Biochemist: The target is an HPr-rel-A system PqqD family peptide chaperone from Sphaerotilaceae, possibly just one domain of it.

Target sequence: MIHWRLGGLTSLHWQHFDGDWVIYDDGSGQTLAADPVIAGALMALESGCSTLADIEAQVRRDLQIDADGDLNERLADGLAFLSQIGLIEAGAE

Starting nanobody: QVQLVESGGGLVQPGGSLRLSCAASGSSFSGAKMGWYRQAPGKQRELVAHIRISGSIYYADSVKGRFTISRDNAKNTVYLQMNSLKPEDTAVYYCNERAVDIGVYYVGDPREYESWGQGTQVTVSS

Co-folded model of the target and the binder:
Amino acid sequence: MIHWRLGGLTSLHWQHFDGDWVIYDDGSGQTLAADPVIAGALMALESGCSTLADIEAQVRRDLQIDADGDLNERLADGLAFLSQIGLIEAGAE
Amino acid sequence: QVQLVESGGGLVQPGGSLRLSCAASGSSFSGAKMGWYRQAPGKQRELVAHIRISGSIYYADSVKGRFTISRDNAKNTVYLQMNSLKPEDTAVYYCNERAVDIGVYYVGDPREYESWGQGTQVTVSS
């Protein structure tokens, strides 16, 4: 079971545009565009969620998603990408 | 710039096997999804298989049980092992990378959201 967390130098600044988000990370200087699902995952991490299951549950509540059968895969892909670019990291509990 | 280079195509008899490779350069698998499409003469390009950055895999019904997709992140390469080949598998096979499907990407660094290889011919014929 992976426990995700924001990277140690990650410091996010958020701006909402037409249903999507622009996110600037002070730590890396990277700027990302994220849809509501991936933005919600990062917000869940900021609020203390750490596992895919908890992040998914929080995103489903926040976005009122009941019927999206591939949400788990979308989140897993997004978290893996964010980890690959260093914005989040996997930690041992 | 991401470049995708396919190899491993060729002529094979029905029931035979081929292994396609797609090497990505200029990227460390920063794409969310890599996969294989095919296009037979006079037909539309169709999805054969894809593998997500998370490891999730999809196969078209026509190839399930016969084809296996895998990726080697150390080599930035995706493979398609094709077994029990049939004449209907004859096509040009294209490797594809698609970043936009995961819902997150770099702003101000306009990577093409989709990259294609040049294609490799697979011919299954007696």
């Amino acid at each position: 079971m992976i426990h995700w967390r924001l990277g140690g130098l990650t410091s996010l600044h958020w701006q909402h545009f037409d249903g999507d988000w622009v996110i600037y990370d002070d730590g890396s200087g990277q700027t990302l565009a994220a849809d509501p699902v991936i933005a919600g995952a990062l917000m869940a991490l900021e609020s203390g969620c750490s596992t895919l299951a908890d992040i998914e549950a929080q995103v489903r509540r926040d976005l009122q998603i009941d019927a999206d059968g591939d949400l788990n895969e979308r989140l897993a892909d997004g978290l893996a990408f964010l980890s690959q670019i260093g914005l989040i990291e996997a930690g041992a509990e | 710039q991401v470049q995708l280079v396919e190899s491993g195509g060729g002529l094979v008899q029905p029931g035979g096997s081929l292994r396609l490779s797609c090497a990505a350069s200029g990227s460390s698998f920063s794409g969310a999804k890599m996969g294989w499409y095919r296009q037979a003469p006079g037909k539309q390009r169709e999805l054969v298989a894809h593998i997500r950055i998370s490891g999730s895999i999809y196969y078209a019904d026509s190839v399930k049980g016969r084809f296996t997709i895998s990726r080697d992140n150390a080599k930035n390469t995706v493979y398609l092992q094709m077994n029990s080949l049939k004449p209907e598998d004859t096509a040009v096979y294209y490797c594809n990378e698609r970043a936009v499907d995961i819902g997150v990407y770099y702003v101000g660094d306009p990577r093409e959201y989709e990259s294609w290889g040049q294609g490799t011919q697979v011919t299954v014929s007696s």

Structural biologist: Every structure and outcome here is a computed prediction, unconfirmed by experiment.

Biochemist: Numbering each chain sequentially, the nanobody first gets tyrosine in place of Ser56 and tryptophan in place of Tyr105. What happens?

Structural biologist: Ser56, in CDR2, hydrogen-bonds to target Glu73. Tyr105, in CDR3, rests on target Ala33 and pairs with its backbone. The step is expected to hurt. No reliable binding pose emerges, so bulkier side chains are only a possible cause.

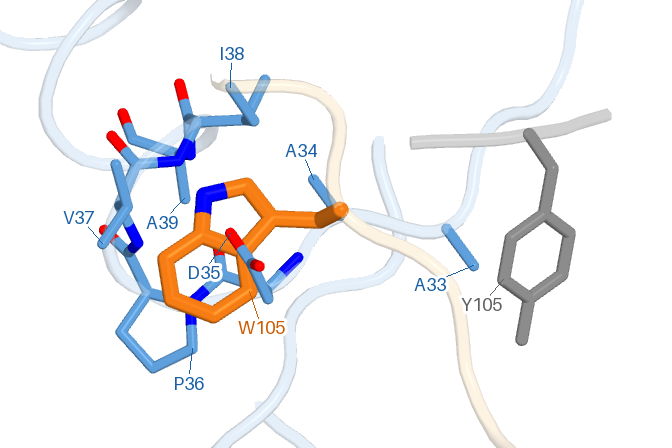
Tryptophan in place of Tyr105, overlaid on the earlier pose near target Ala33, with the old side chain gray, the new orange and target residues blue. Only one of the repeated predictions is pictured each time, with dashes for its possible hydrogen bonds; the text follows the consensus of the predictions, so the two can differ.

Biochemist: What about lysine in place of Arg52 and glutamine in place of Gly103?

Structural biologist: Arg52, in CDR2, forms a salt bridge with target Asp77, while Gly103, in CDR3, makes a backbone hydrogen bond with target Asp35. These replacements are also expected to hurt, leaving the placement uncertain. Lysine keeps the charge but may not reproduce arginine's reach and hydrogen bonding, and the loop may need glycine's flexibility.

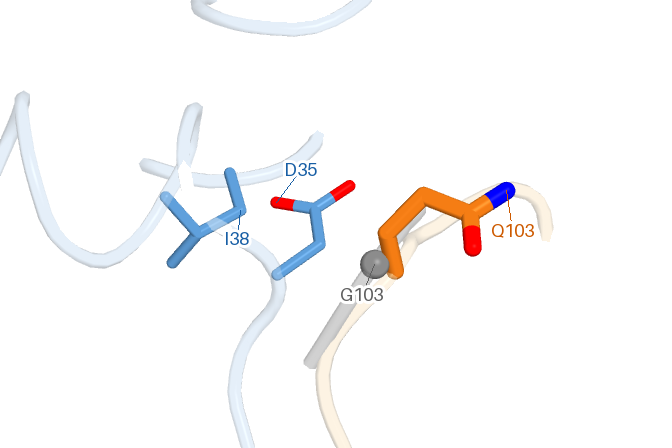
Glutamine in place of Gly103, with target Asp35 and Ile38.

Biochemist: And alanine in place of Ser30, with phenylalanine in place of Tyr105?

Structural biologist: Ser30, in CDR1, grazes target Phe81 and Gln84, and Tyr105 lies against target Ala33. Together they are expected to hurt, and no dependable pose results. Each removes only a hydroxyl, and the contacts don't explain the loss.

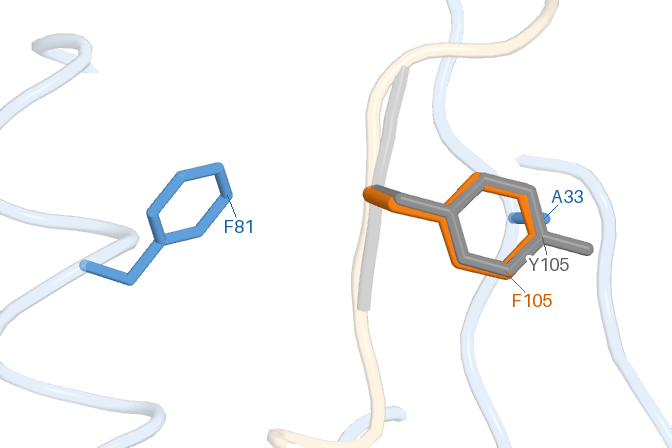
Phenylalanine in place of Tyr105, with target Ala33 and Phe81.

Biochemist: How does the design fare with isoleucine in place of both Lys33 and Tyr106?

Structural biologist: Lys33, in CDR1, has no lasting target contact. Tyr106, in CDR3, hydrogen-bonds to target Gln30 and touches it, Leu32 and Ile85. This is expected to help greatly and becomes the current lead. Ile106 keeps only the two hydrophobic partners, and Ile33 makes no steady contact. Binder Ser56 loses its hydrogen bond, and Arg52 fits less closely against target Asp77. A compact aliphatic group may suit that greasy patch, or Ile33 may support the loops.

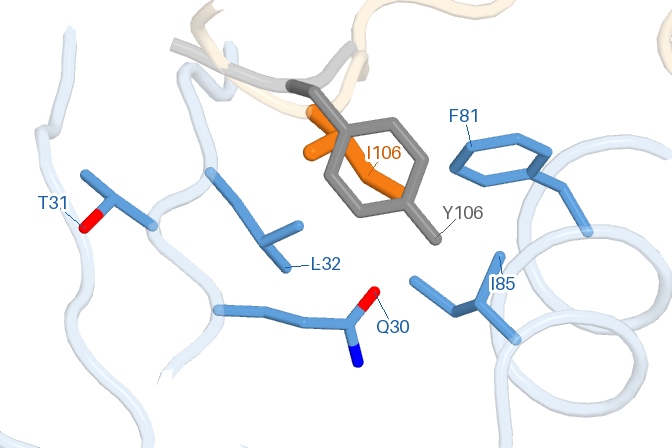
Isoleucine in place of Tyr106, with target Gln30, Leu32 and Ile85.

Biochemist: Next come tryptophan in place of Gly31, leucine in place of Ile102, alanine in place of Gly103 and threonine in place of Val104.

Structural biologist: On the target, Gly31 brushes Phe81, Ile102 touches Asp77 and Phe81, Gly103 bonds to Asp35, and Val104 nestles among Leu32, Ala34, Ile38 and Phe81. The set is expected to hurt badly. The nanobody docks differently, with Trp31 on target Val22 and Thr31 through Ala33. Leu102 only skims the surface, and Ala103 and Thr104 disengage, suggesting that CDR3 has lost its anchor.

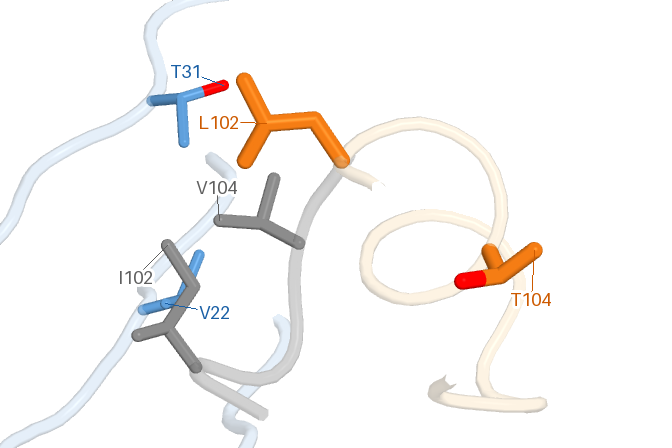
Threonine in place of Val104 and leucine in place of Ile102, with the old binder overlaid on the new pose near target Val22 and Thr31.

Biochemist: Suppose we have glutamate in place of Val104, threonine in place of Tyr105, valine in place of Ile106 and leucine in place of Val107?

Structural biologist: This CDR3 stretch follows a target strand. Val104 and Ile106 share target Leu32, while Tyr105 and Val107 pair with the backbone of target Ala33 and Thr31. The step is expected to hurt severely, with no trustworthy pose. Burying glutamate among hydrophobic residues is a plausible cause.

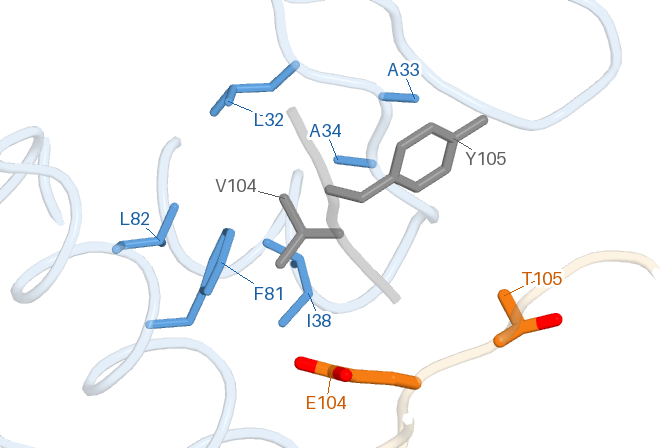
Glutamate in place of Val104 and threonine in place of Tyr105, overlaid on the earlier pose near target Leu32, Ala33 and Phe81.

Biochemist: What of threonine in place of Val100 and serine in place of Val104?

Structural biologist: Both are in CDR3, but only Val104 steadily touches the target, at the hydrophobic patch around Phe81. The pair is expected to hurt a lot, and the docking becomes uncertain. Small, polar serine probably covers that patch poorly.

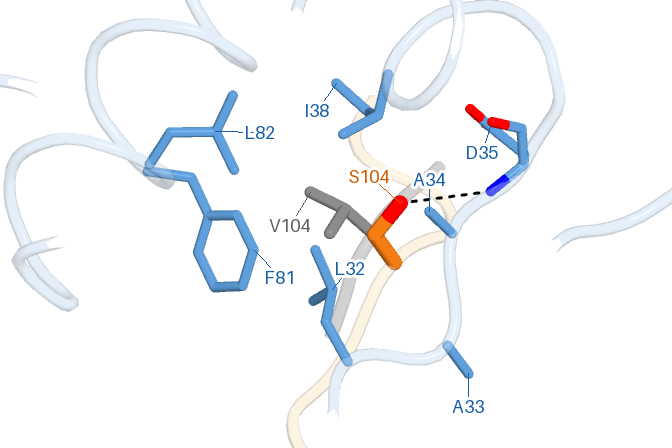
Serine in place of Val104, with target Leu32, Ile38 and Phe81.

Biochemist: Then asparagine in place of Gly103 and lysine in place of Ile106?

Structural biologist: Gly103 bonds to the target's Asp35 loop, and Ile106 covers target Leu32 and Ile85. They are expected to hurt considerably. Without a credible pose, I can only infer that a charge suits those greasy partners poorly, or that the loop misses glycine.

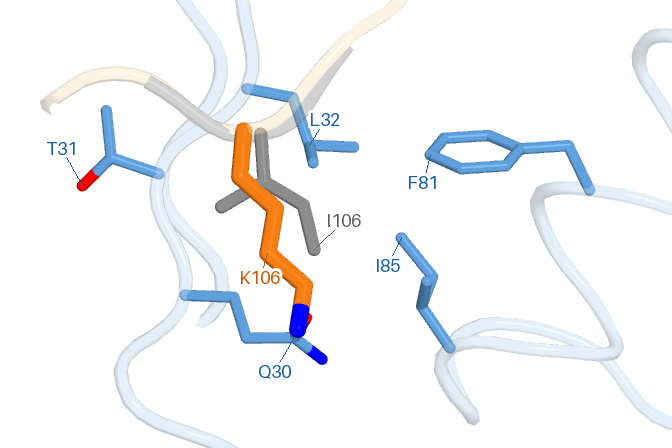
Lysine in place of Ile106, with target Leu32 and Ile85.

Biochemist: Consider tyrosine in place of Arg52, methionine in place of Ser54, and leucine in place of both Tyr105 and Ile106.

Structural biologist: In the current lead, Arg52 forms salt bridges with target Glu73 and Asp77, and Ser54, also in CDR2, touches target Ala76 and hydrogen-bonds to Asp77. Tyr105 and Ile106 lie along the target strand. The combination is expected to hurt heavily and yields no settled pose. Removing two polar partners of the acidic helix may be responsible.

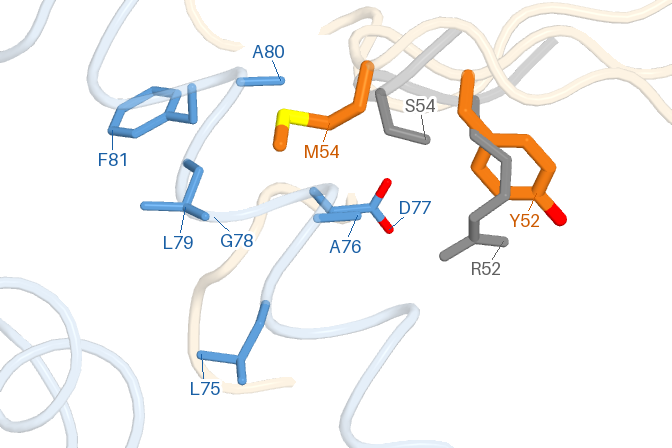
Methionine in place of Ser54 and tyrosine in place of Arg52, overlaid on the earlier pose near target Ala76 and Asp77.

Biochemist: How about threonine in place of Ser30, leucine in place of Val100, and arginine in place of both Gly103 and Val104?

Structural biologist: Ser30 now hydrogen-bonds to target Gln84, and Val100 has no regular partner. Gly103 holds target Asp35, and Val104 fills the hydrophobic patch. This too is expected to hurt badly, with the placement unresolved. Two long, charged side chains probably fit poorly there, even beside an aspartate.

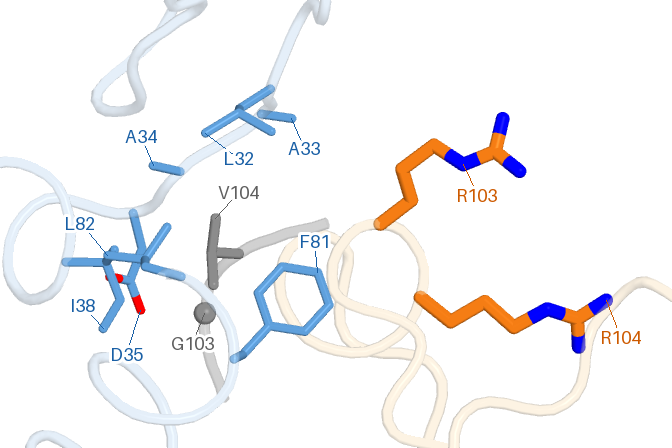
Arginine in place of Gly103 and Val104, overlaid on the earlier pose near target Asp35, Ile38 and Phe81.

Biochemist: And isoleucine in place of Ala32, with arginine in place of Ser56?

Structural biologist: Neither Ala32, in CDR1, nor Ser56 steadily touches the target in the current lead. The step is expected to help substantially, so both replacements are carried forward. Ile32 settles against target Asp77 and Arg56 hydrogen-bonds to target Asn72, though Val104 loses target Ala34. The longer side chains seem to extend the hold on the helix, and arginine's charge may suit its acidic face. Their shares can't be separated.

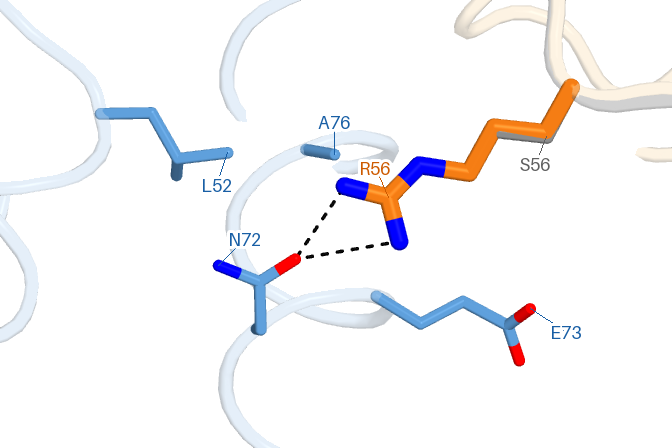
Arginine in place of Ser56, with target Asn72 and Glu73.

Biochemist: What follows from methionine in place of Ser30 and leucine in place of Gly103?

Structural biologist: Here Ser30 leans on target Phe81, and Gly103 still bonds to target Asp35. The pair is expected to hurt markedly. Yet both contacts survive, and Leu103 adds packing against target Asp35 and Arg74. Binder Ile102 loses target Phe81 while Ile32 gains it, and Arg52 and Val104 pick up contacts too. The contacts don't explain the decline, although loop strain might.

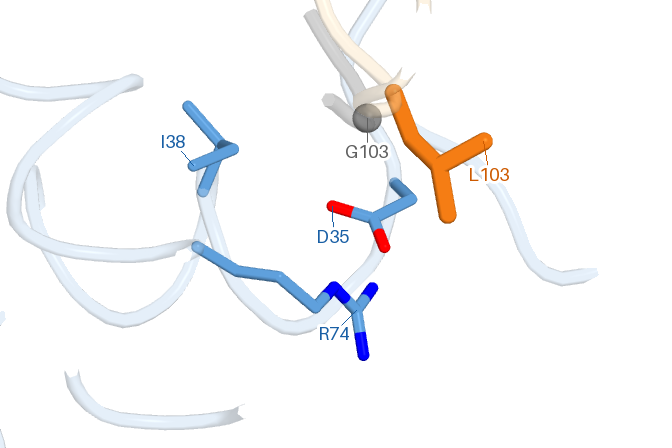
Leucine in place of Gly103, with target Asp35 and Arg74.

Biochemist: Now take valine in place of Ala99, isoleucine in place of Val100, arginine in place of Tyr105 and glutamine in place of Val107.

Structural biologist: The first two CDR3 residues have no stable target contact. Tyr105 pairs with target Ala33, and Val107 pairs with target Thr31 and touches Leu32. The step is expected to help, and all four join the current lead. Arg105 and Gln107 preserve the backbone pairing, while positions 106 and 107 lose target Leu32. Val99 and Ile100 add no contacts, so the gain has no obvious source. Perhaps the loop holds its shape better.

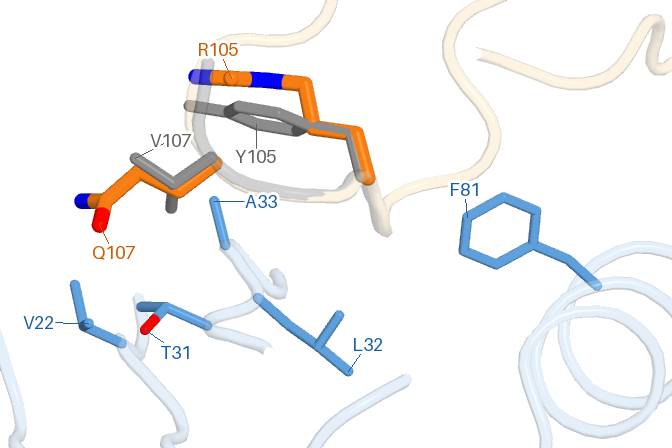
Glutamine in place of Val107 and arginine in place of Tyr105, with target Thr31 and Ala33.

Biochemist: What about histidine in place of Gly103 and isoleucine in place of Val104?

Structural biologist: Gly103 bonds to target Asp35, and Val104 meets target Leu32, Ile38 and Phe81. These are expected to hurt greatly, leaving no convincing pose. Isoleucine stays hydrophobic, so either space is tight or losing glycine does the damage.

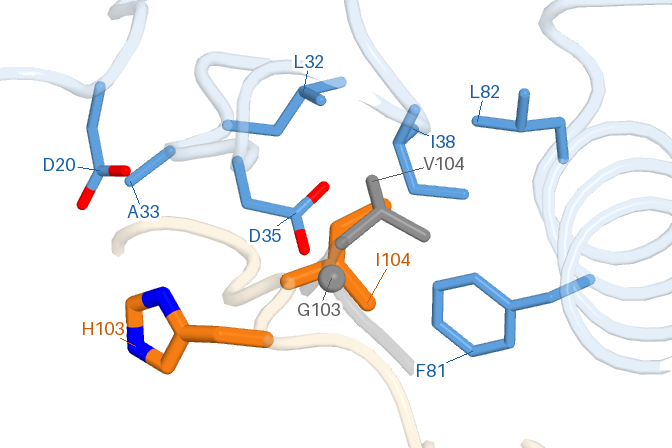
Isoleucine in place of Val104 and histidine in place of Gly103, with target Asp35, Ile38 and Phe81.

Biochemist: And tyrosine in place of Arg52, with threonine in place of Gln107?

Structural biologist: Arg52 bridges target Glu73 and Asp77, while Gln107 pairs with target Thr31. The step is expected to hurt severely, and the pose is unreliable. Threonine could still pair through its backbone, which makes the loss of arginine's charge the likelier cause.

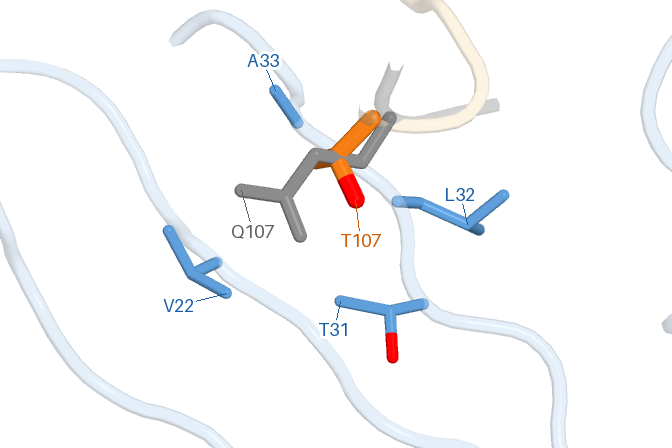
Threonine in place of Gln107, with target Thr31 and Leu32.

Biochemist: Suppose we have threonine in place of Ser54, tryptophan in place of Arg56, lysine in place of Gly103 and glutamate in place of Val104?

Structural biologist: On the target, Ser54 bonds to Asp77, Arg56 to Asn72 and Gly103 to Asp35, while Val104 sits against Leu32, Ile38 and Phe81. The set is expected to hurt a great deal, with no clear docking. Charge in the hydrophobic patch is again a suspect, among several.

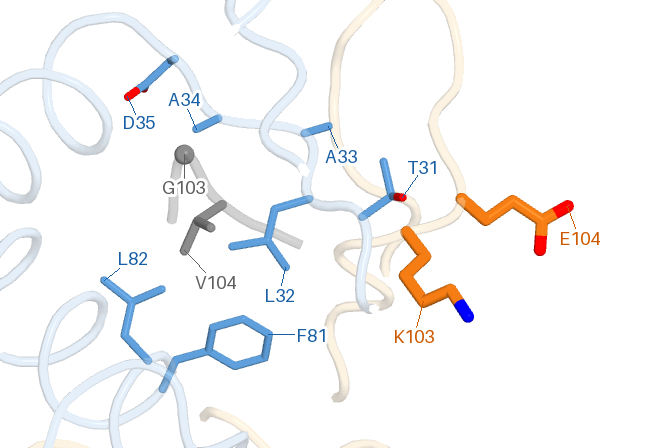
Lysine in place of Gly103 and glutamate in place of Val104, overlaid on the earlier pose near target Leu32, Asp35 and Phe81.

Biochemist: How do histidine in place of Ser54 and phenylalanine in place of Arg105 fare?

Structural biologist: Ser54 touches target Ala76 and hydrogen-bonds to Asp77, and Arg105 pairs with target Ala33. They are expected to hurt badly. Phe105 keeps the pairing, but His54, while touching both old partners, moves its hydrogen bond to target Glu73. Binder Arg56 also leaves target Asn72 for a salt bridge with Glu73. That rearrangement may be costly, as may losing arginine's charge at 105.

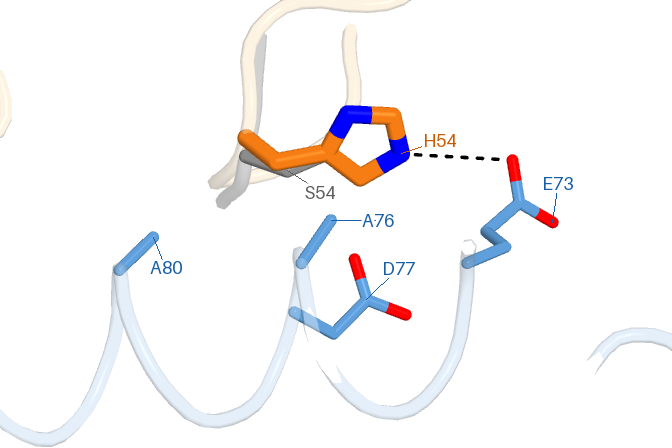
Histidine in place of Ser54, with target Glu73, Ala76 and Asp77.

Biochemist: Which design comes out best overall?

Structural biologist: The current lead, with Ile32, Ile33, Arg56, Val99, Ile100, Arg105, Ile106 and Gln107. Its interface is confidently modelled, and it is predicted to bind far better than the start.

Final nanobody: QVQLVESGGGLVQPGGSLRLSCAASGSSFSGIIMGWYRQAPGKQRELVAHIRISGRIYYADSVKGRFTISRDNAKNTVYLQMNSLKPEDTAVYYCNERVIDIGVRIQGDPREYESWGQGTQVTVSS

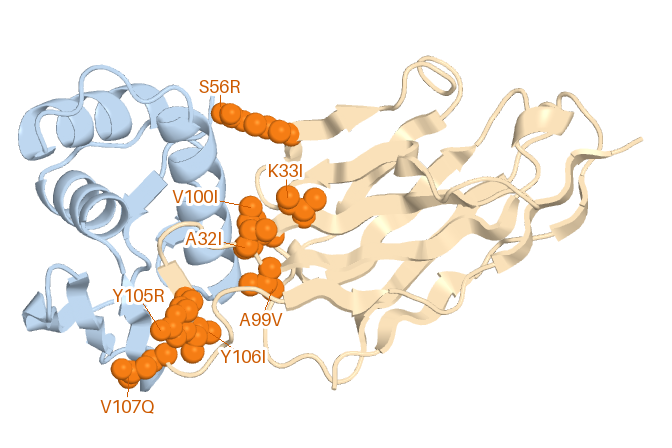
The final complex, with the target pale blue, the binder pale orange and side chains that differ from the start as orange spheres.

Biochemist: So what does this target want from a binder?

Structural biologist: The predictions favor CDR3 backbone pairing from positions 103, 105 and 107 to target Asp35, Ala33 and Thr31, with glycine at 103 and room for long polar side chains at the other two. They favor aliphatic Ile53, Ile102, Val104 and Ile106 over the target's hydrophobic surface of Leu32, Ile38, Phe81 and Ile85. Along the target's acidic helix, they favor Arg52 for salt bridges, small Ser54 and long Arg56 for hydrogen bonds, and Ile32 for packing.

They disfavor replacing Arg52, Ser54, Gly103 or Val104, and putting charge into the hydrophobic patch. Because replacements always come in groups, each of these preferences remains an inference.